Sequence Variation in an Antibody Fv Directed at a Mannose Transporter EIIA Domain

The target is the EIIA type-4 domain of the mannose-specific EIIAB component of the phosphotransferase system of Escherichia coli O157:H7. The site combines a loop, the helix that follows it and neighbouring strands. All structures and outcomes described here are computed, not measured.

Target sequence: TIAIVIGTHGWAAEQLLKTAEMLLGEQENVGWIDFVPGENAETLIEKYNAQLAKLDTTKGVLFLVDTWGGSPFNAASRIVVDKEHYEVIAGVNIPMLVETLMARDDDPSFDELVALAVETGRE

Starting Fv: VH: QVQLVESGGGVVQPGRSLRLSCAASGFTFSIRYMHWVRQAPGKGLEWVAVIDGKGSSTYSVDSVKGRFTISRDNSKNTLFLQMNSLRAEDTAVYYCAKNPGFGGGIFAMDVWGQGTTVTVSS VL: QSVLTQPPSVSAAPGQKVTISCSGSSSDLALLDFSWYQQLPGTAPKLLIYDDDKRPSGIPDRFSGSKSGTSTTLGITGLQTGDEADYYCGTADSTTPTLVFGGGTKLTVL

Predicted complex (target, then binder):
Amino acid sequence: TIAIVIGTHGWAAEQLLKTAEMLLGEQENVGWIDFVPGENAETLIEKYNAQLAKLDTTKGVLFLVDTWGGSPFNAASRIVVDKEHYEVIAGVNIPMLVETLMARDDDPSFDELVALAVETGRE
Amino acid sequence: QVQLVESGGGVVQPGRSLRLSCAASGFTFSIRYMHWVRQAPGKGLEWVAVIDGKGSSTYSVDSVKGRFTISRDNSKNTLFLQMNSLRAEDTAVYYCAKNPGFGGGIFAMDVWGQGTTVTVSS
Amino acid sequence: QSVLTQPPSVSAAPGQKVTISCSGSSSDLALLDFSWYQQLPGTAPKLLIYDDDKRPSGIPDRFSGSKSGTSTTLGITGLQTGDEADYYCGTADSTTPTLVFGGGTKLTVL
């Protein structure tokens, strides 16, 4: 499956996943990080990379973050910049996460999953 | 030496189109966010658009959505702004600017070009 | 959409200190990093501060930045006549999404 990594300000990322799993059942190949006081882009990159080391990244990685232009977005952007089938999308919420996880189970191409996530995030 | 050079500005009538170019050198263009920023005569800076290194994600200010398209050709180290349906309020100096690629997030713009002037008048 | 408000002008004598404020209209700005730019007359802007308080290489430490909530401040000490310029703050508007600059502050060195 395409790997998904959730990044948010504060402690919301894990709770978003738990809520999606309440609706969909347990999800494999999903990671998350928190952005808490005292951290910066370098610590977030380290936390993202630690999550990626636990995941199967061979079909690509999609970062879902809360705030466009915030530190979780900026750190993910630096990771994806030189990697094929790596992308970051802002505006993560329960509908976006649920729709993306459901579509992932249909074995889409990376580009198809990105397009769906962008569409549902705007809604 | 990092250098950005804009071209393609000129005087055009409302409703017409122009295409701006920004030639980049001295850095790895294909992995940098690139911006267009404009400045109307006697006014402050207004951000116009940004594009990621791959060209897969673009964002623009609402006043130009549907009219302006930011794009890039990484094989030629060139950034573009296609400006359609031009209006008088689009009259400005247009700068291209690069993201530093370290720190500063998407929004830092460490090197700017000298600008190219677009004048829209009847 | 976020609005960044700066004073239209500030002035001080050579050798003095000045601060330039940049106040945001949206609470989302507390989550975002600010940049500061200097524009000397007739030139393109130049990055002074990124990530709220960091200086790019070549910017002297008499330029400083700070952030509190949705507001950011540029500090300049040891003013020189060459510091006379327009100064802009900038950050994201995460809801649109777009980038936004403040209206600019003209610094006069008397």
């Amino acid at each position: 499956t395409i790997a998904i990594v959730i990044g948010t300000h504060g402690w919301a990322a894990e709770q978003l996943l738990k809520t999606a799993e309440m609706l969909l059942g347990e999800q494999e190949n999903v990671g998350w990080i928190d952005f808490v006081p005292g951290e910066n882009a370098e610590t977030l990159i380290e936390k993202y990379n630690a999550q990626l080391a636990k995941l199967d990244t061979t079909k690509g990685v999609l970062f879902l973050v809360d705030t466009w232009g915030g530190s979780p977005f900026n750190a993910a952007s630096r990771i994806v910049v030189d990697k094929e089938h790596y992308e970051v999308i802002a505006g993560v919420n329960i509908p976006m996460l649920v729709e993306t996880l459901m579509a992932r189970d249909d074995d889409p191409s990376f580009d198809e999953l990105v397009a769906l996530a962008v569409e549902t995030g705007r809604e | 030496q990092v250098q950005l050079v804009e071209s393609g500005g000129g005087v055009v009538q409302p409703g017409r189109s122009l295409r701006l170019s920004c030639a980049a050198s001295g850095f790895t263009f294909s992995i940098r966010y690139m911006h267009w920023v404009r400045q109307a005569p006697g006014k402050g800076l207004e951000w116009v658009a940004v594009i990621d290194g791959k060209g897969s994600s673009t964002y623009s200010v609402d006043s130009v959505k549907g009219r302006f398209t930011i794009s890039r050709d990484n094989s030629k180290n060139t950034l573009f702004l296609q400006m359609n349906s031009l209006r008088a309020e689009d009259t400005a100096v247009y700068y291209c600017a690069k993201n530093p690629g370290f720190g500063g997030g998407i929004f830092a713009m460490d090197v700017w070009g000298q600008g190219t002037t677009v004048t829209v008048s009847s | 959409q976020s609005v960044l408000t700066q004073p239209p002008s500030v002035s001080a004598a050579p050798g003095q200190k000045v601060t330039i404020s940049c106040s945001g209209s949206s609470s989302d700005l507390a989550l975002l990093d600010f940049s500061w730019y200097q524009q000397l007359p007739g030139t393109a802007p130049k990055l002074l501060i990124y990530d709220d308080d960091k200086r790019p290489s070549g910017i002297p430490d008499r330029f400083s930045g700070s952030k509190s909530g949705t507001s950011t401040t540029l500090g300049i000490t040891g003013l020189q006549t060459g510091d006379e310029a327009d100064y802009y703050c900038g950050t994201a508007d995460s809801t649109t999404p777009t980038l936004v600059f403040g209206g600019g502050t003209k610094l006069t060195v008397l």

Numbering is sequential along each chain and follows no antibody scheme. Binder residues are labelled heavy or light, and unlabelled residues belong to the target. In the starting complex, the light chain meets His9 and the loop residues Trp68 and Gly69. The heavy chain spans from that loop, along the helix bearing Phe73, Asn74 and Ser77, to Glu87. Each mutant is made from and compared with the template, the best design so far.

1. The first mutant is heavy Gly105Tyr/Phe107Ser, in CDR-H3, where the glycine grazes Asn74 and the phenylalanine rests against Trp68 and Gly69. It comes out level in the prediction, and the starting design remains the template. The tyrosine reaches Ala41 and Glu42, hydrogen-bonding to the latter, while the serine finds no lasting partner. The new contacts may offset the lost aromatic packing, or neither may count for much.

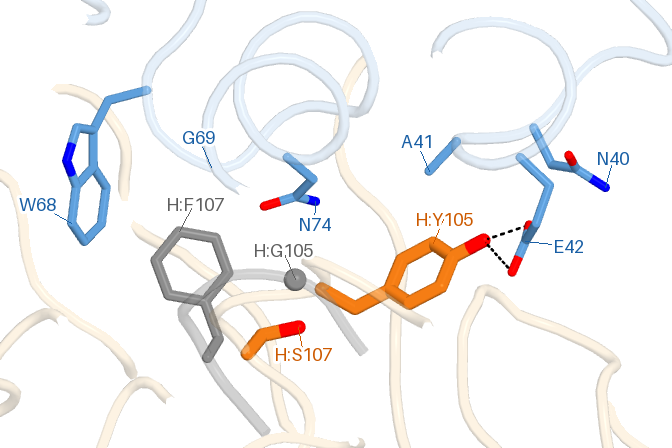
Heavy Gly105Tyr/Phe107Ser near target Ala41, Glu42, Trp68 and Gly69, with old side chains in gray, new ones in orange and target residues in blue. Dashes in these pictures mark polar contacts in a single prediction; some don't hold up in repeat predictions, and the text doesn't count them.

2. Heavy Lys54Gln is paired with light Thr98Val. The CDR-H2 lysine forms a salt bridge with Glu87 and hydrogen bonds to the backbone of Val80, Lys83 and Tyr86, whereas the CDR-L3 threonine only brushes Trp68. This mutant is expected to be a far weaker binder and is dropped. Its placement on the target is too uncertain for new contacts to be assigned. Loss of the lysine is the likelier cause, since a neutral amide cannot replace an ammonium group held between a carboxylate and backbone carbonyls.

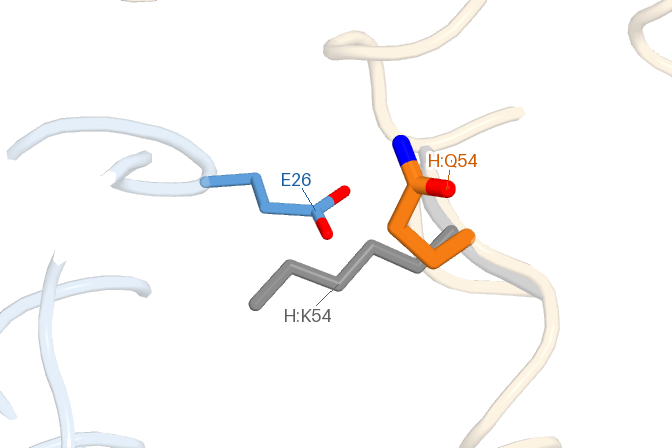
Heavy Lys54Gln and target Glu26, with the old binder superimposed on the new pose.

3. Light Leu32Gln/Asp33Pro/Pro97Gln alters CDR-L1 and CDR-L3. The leucine lies against Gly69, the aspartate skims Ser71 and Asn74, and the proline sits on Trp68. The mutant comes out ahead in the prediction and becomes the template. Light Gln32 hydrogen-bonds to the Trp68 backbone, light Gln97 keeps the packing on that residue, and light Pro33 stays peripheral. An amide suits the exposed backbone of a loop, and proline may stiffen CDR-L1, but the contributions cannot be separated.

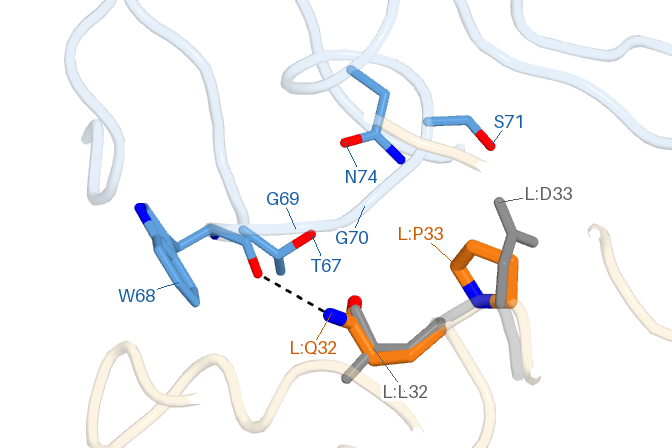
Light Leu32Gln/Asp33Pro beside target residues Thr67 to Ser71 and Asn74.

4. Heavy Ser56Asp/Phe102Tyr is combined with light Ser94Gly. Heavy Ser56, in CDR-H2, hydrogen-bonds to Glu87, heavy Phe102 in CDR-H3 just reaches Arg78, and light Ser94 in CDR-L3 lies against Trp68. Predicted binding is essentially unchanged, so the template stands. The aspartate puts a negative charge near Glu87, the tyrosine remains marginal, and the glycine gives up most of the packing. These changes look unfavourable, and the contacts do not explain why they are tolerated.

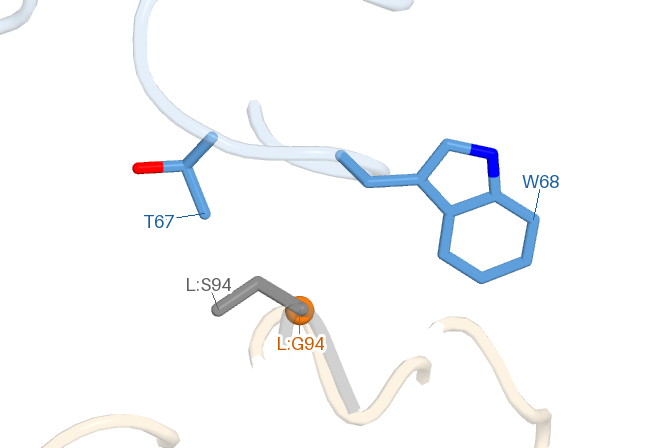
Light Ser94Gly with target Thr67 and Trp68.

5. Heavy Ile31Asp accompanies light Gln32Met/Gln97Lys. The CDR-H1 isoleucine touches Asp82, light Gln32 bonds to the Trp68 backbone, and light Gln97 leans on Trp68. The prediction places the mutant neither ahead nor behind, and it is not kept. Methionine spreads over Thr67, Gly69 and Gly70, lysine preserves the Trp68 contact, and the aspartate sits close to the similarly charged Asp82. Broader packing on the loop may compensate for the missing hydrogen bond.

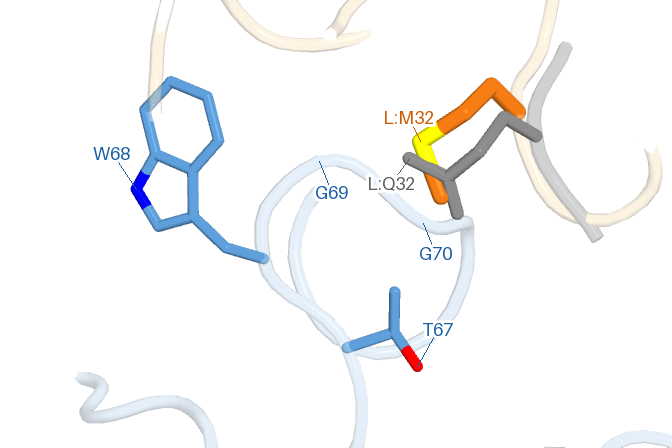
Light Gln32Met against target Thr67, Trp68, Gly69 and Gly70.

6. In heavy Ile31Asp/Tyr33Trp/Phe107Glu, the isoleucine on Asp82 is again replaced. Heavy Tyr33, also in CDR-H1, hydrogen-bonds to Ser77 and contacts Val81, while heavy Phe107 covers Trp68, Gly69 and Phe73. The mutant is expected to be a stronger binder, and all three substitutions are carried forward. The tryptophan lies across Phe73 and Ser77, the aspartate touches Val81 while still near Asp82, and the glutamate scarcely meets Asn74. Heavy Ile106 shifts onto Trp68, and new hydrogen bonds join light Gln32 to Thr67 and light Ser94 to the Trp68 backbone. The broad indole plausibly fits the helix better, and removing the phenylalanine may let its neighbours settle around the loop.

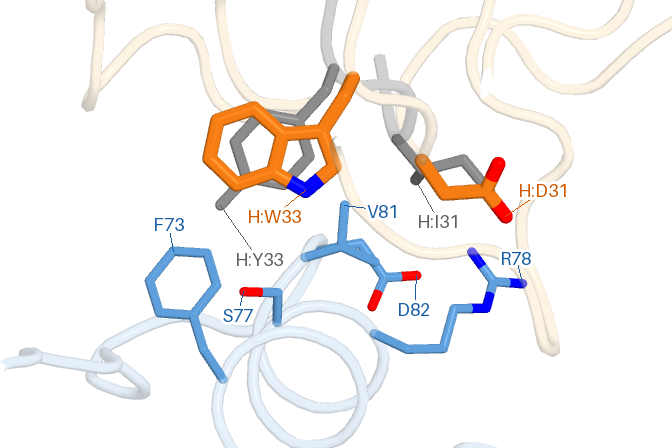
Heavy Ile31Asp/Tyr33Trp with target Phe73, Ser77, Val81 and Asp82.

7. Heavy Asp52Asn/Asn99Thr changes a CDR-H2 aspartate lying near Glu87 and a CDR-H3 asparagine with no persistent target contact. In the prediction the pair comes out ahead, making this the new template. Heavy Asn52 only grazes Glu87, and heavy Thr99 stays out of contact, while light Leu31 and light Ser94 gain packing on the target loop. Relief of charge repulsion by an amide of the same size is a reasonable inference, although the threonine could act indirectly on the shape of CDR-H3.

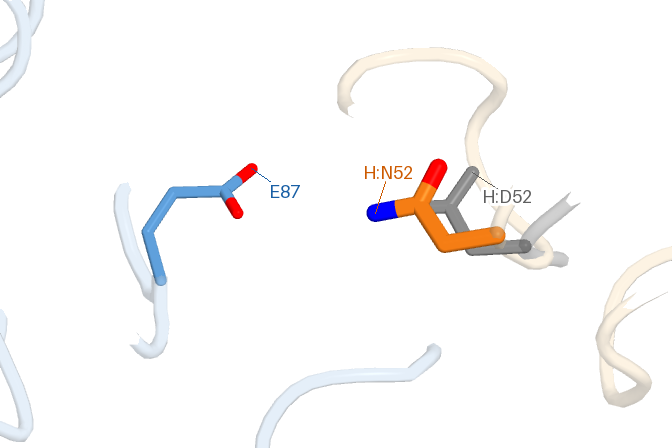
Heavy Asp52Asn beside target Glu87.

8. Light Gln32Lys/Pro33Asn/Gln97Trp replaces the glutamine bonded to Thr67 and the Trp68 backbone, the proline at the fringe of the loop, and the glutamine resting on Trp68. The mutant falls behind in the prediction and is set aside. Lysine lies over Gly69 and Gly70 without those bonds, asparagine skims Ser71, and tryptophan contacts Trp68, Ala90 and Arg122. The hydrogen bonds from heavy Tyr59 to Trp68 and from the light Leu31 backbone to His9 also disappear. Added bulk apparently does not repay the lost polar contacts.

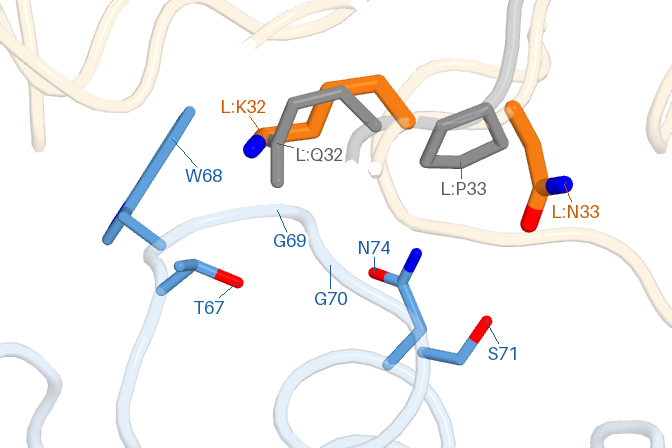
Light Gln32Lys/Pro33Asn with target residues Thr67 to Ser71 and Asn74.

9. Heavy Asn52His and light Gln32Tyr exchange two amides for rings, the first at the edge of Glu87 and the second bonded to Thr67 and Trp68. A weaker binder is expected, and the template is retained. Histidine bonds to the Ser77 backbone and meets Val80 and Val81. Tyrosine covers Thr67, Gly69 and Gly70 without hydrogen bonding, and light Leu31 loses its hold on His9 and Thr67. The large ring may displace CDR-L1, costing more than the histidine adds.

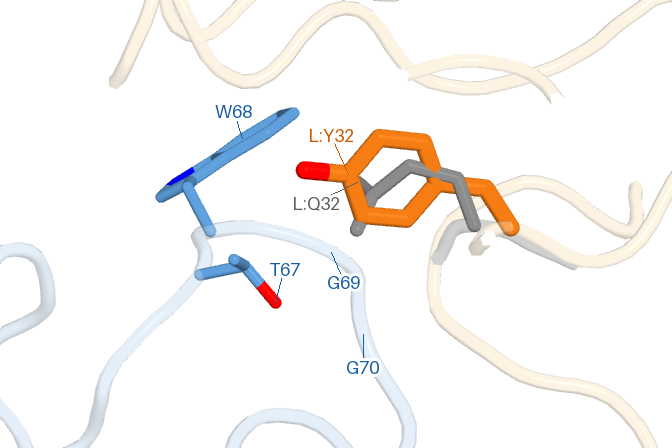
Light Gln32Tyr against target residues Thr67 to Gly70.

10. Light Leu31Asn/Gln32Leu/Gln97Tyr replaces both glutamines that contact Trp68, together with a leucine that touches Thr67 and His9 and bonds to His9 through its backbone. The mutant draws level in the prediction and is not adopted. Asparagine retains the His9 contacts, as a backbone bond needs no particular side chain. The new leucine simply touches Gly69, while the tyrosine rests on Trp68 and bonds to the Ala90 backbone, perhaps balancing the hydrogen bonds lost at the loop.

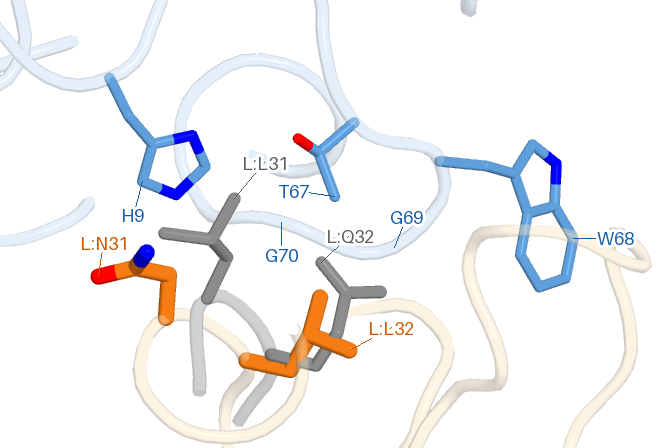
Light Leu31Asn/Gln32Leu with target His9 and residues Thr67 to Gly70.

11. Heavy Lys54Ala is joined by light Gln97Ile. The lysine engages Glu87 and the nearby backbone, and the glutamine lies on Trp68. This combination comes out behind in the prediction, leaving the template in place. Isoleucine maintains the Trp68 packing, but alanine makes no stable contact, and heavy Ser56 and heavy Tyr59 lose their hydrogen bonds. A new bond from heavy Ser30 to Asp82 appears insufficient. Since light position 97 accepts varied side chains, the missing lysine is again the probable cause.

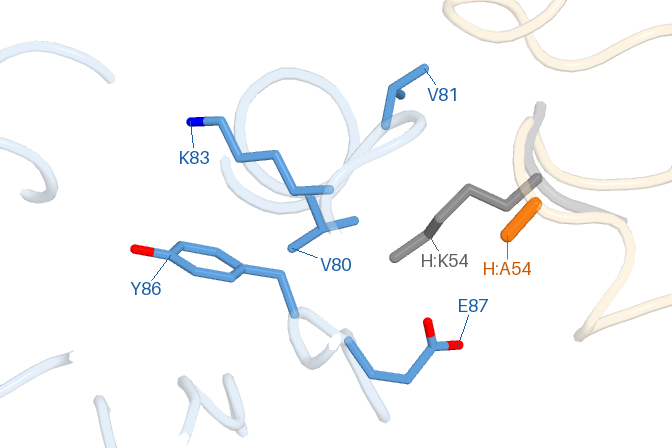
Heavy Lys54Ala with target Val80, Lys83, Tyr86 and Glu87.

12. Heavy Arg32Trp/Lys54His/Tyr59Thr alters the same lysine, a CDR-H1 arginine with no regular partner, and the CDR-H2 tyrosine that both contacts and hydrogen-bonds to Trp68. The mutant is expected to bind more weakly and is discarded. Tryptophan meets Arg78, and threonine hardly reaches Trp68. Histidine bonds to the Val81 backbone and touches Asp82, but the Glu87 salt bridge is gone. Being shorter and mostly uncharged, histidine is probably a poor stand-in for lysine, though removing the tyrosine may matter as well.

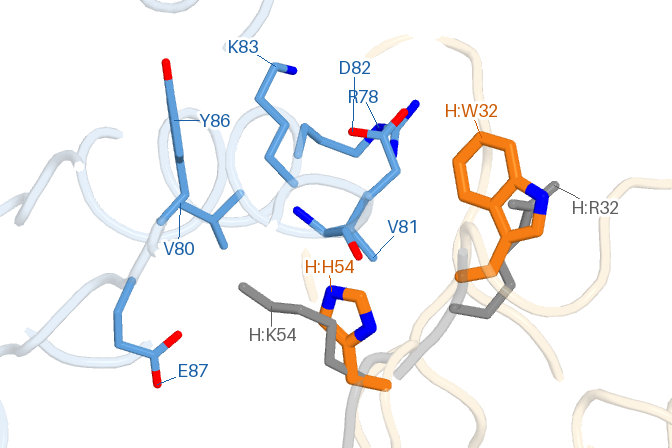
Heavy Arg32Trp/Lys54His with target Arg78, Val81, Asp82 and Glu87.

13. Heavy Trp33Tyr comes with light Gln32Met/Thr95Ser. The tryptophan covers Phe73 and Ser77, the glutamine bonds to Thr67 and Trp68, and the CDR-L3 threonine has no consistent contact. The prediction puts the mutant behind, and the template holds. Tyrosine recovers its bond to Ser77 but lacks the Phe73 packing, methionine lies on Gly69 and Gly70, and serine stays clear of the target. Because this methionine is tolerated in mutant 5, loss of the indole is a plausible cause, although the glutamine here also has a Thr67 bond to lose.

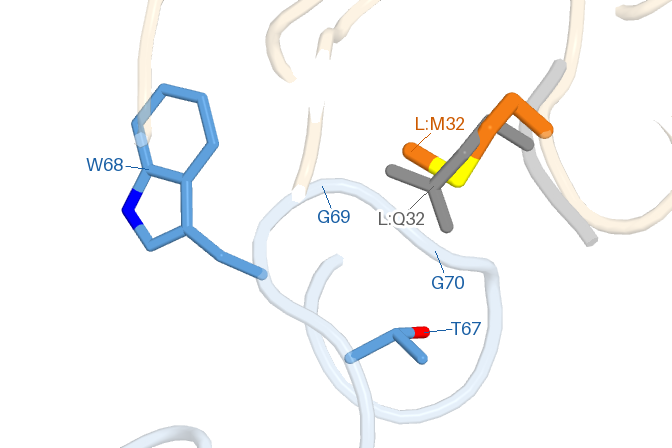
Light Gln32Met beside target residues Thr67 to Gly70.

14. Heavy Gly105Gln/Glu107Tyr is combined with light Ser94Met. Both heavy residues lightly touch Asn74, while the serine fits against Thr67 and Trp68 and bonds to the latter's backbone. The mutant comes out far behind in the prediction and is rejected. Glutamine only brushes Arg78, tyrosine finds no steady partner, and methionine keeps just the Thr67 contact. The backbone bonds from heavy Ile106 to Asn74 and from light Leu31 to His9 are lost, as is the packing of heavy Trp33 on Ser77. Such dispersed losses suggest that the larger side chains together disturb the seating of both chains.

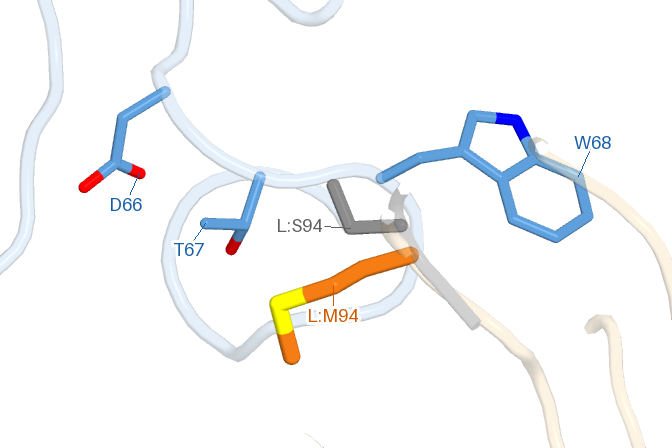
Light Ser94Met with target Asp66, Thr67 and Trp68.

15. Heavy Asn52Arg/Ser56Arg is tested with light Ser94Met. The asparagine grazes Glu87, heavy Ser56 hydrogen-bonds to it, and light Ser94 engages Thr67 and Trp68. Expected binding is about the same, and the template is unchanged. Heavy Arg52 forms a salt bridge with Glu87, heavy Arg56 has no stable contact, and methionine again touches only Thr67. Heavy Lys54 loses its bonds to the target backbone, so the new ion pair may merely make up for losses. The result also implies that the methionine alone does not account for mutant 14.

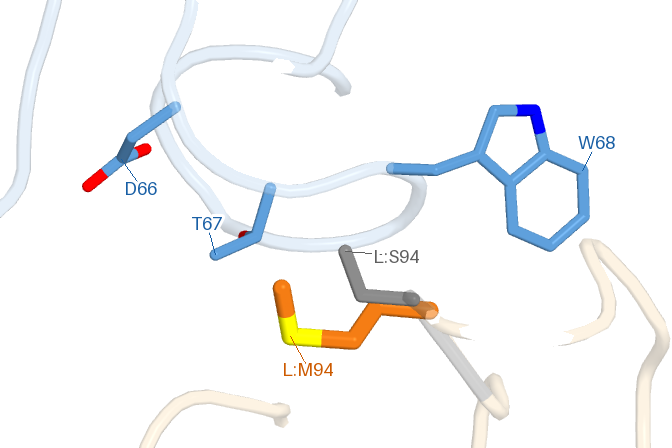
Light Ser94Met beside target residues Asp66 to Trp68.

The best design overall is mutant 7, which carries heavy Ile31Asp/Tyr33Trp/Asp52Asn/Asn99Thr/Phe107Glu and light Leu32Gln/Asp33Pro/Pro97Gln. It comes out far ahead of the starting Fv in the prediction, and its interface is modelled with confidence.

Final Fv: VH: QVQLVESGGGVVQPGRSLRLSCAASGFTFSDRWMHWVRQAPGKGLEWVAVINGKGSSTYSVDSVKGRFTISRDNSKNTLFLQMNSLRAEDTAVYYCAKTPGFGGGIEAMDVWGQGTTVTVSS VL: QSVLTQPPSVSAAPGQKVTISCSGSSSDLALQPFSWYQQLPGTAPKLLIYDDDKRPSGIPDRFSGSKSGTSTTLGITGLQTGDEADYYCGTADSTTQTLVFGGGTKLTVL

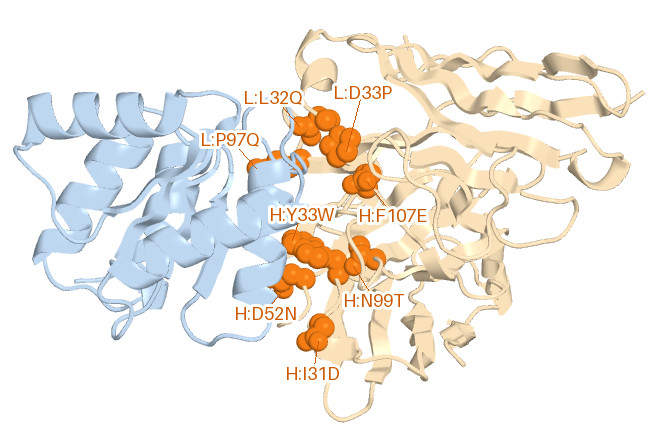
The whole final complex, with the target in pale blue, the binder in pale orange and side chains that differ from the start as orange spheres.

Taken together, the predictions favour a binder that surrounds Trp68 and hydrogen-bonds to its loop. Heavy Val50, heavy Tyr59 and heavy Ile106 pack around that tryptophan, as do light Ala92, light Ser94, light Gln97 and light Leu99. Neutral polar side chains suit the loop, with glutamine at light 32 and serine at light 94, although both can be replaced in some combinations. Light 97 is fairly permissive, and light 31 appears to contribute chiefly through its backbone bond to His9. On the helix, the favoured residue is tryptophan at heavy 33, covering Phe73 and Ser77. Near Glu87, the predictions favour lysine at heavy 54, with a small neutral amide at heavy 52.

The changes to avoid, on the same computed evidence, are replacing heavy Lys54, placing lysine or tyrosine at light 32, and enlarging heavy 105, heavy 107 and light 94 together. Extra peripheral contacts are not predicted to repay the loss of the bonds from heavy Tyr59 to Trp68 or from light 31 to His9. Because every mutant carries several substitutions, each of these preferences remains an inference from combinations.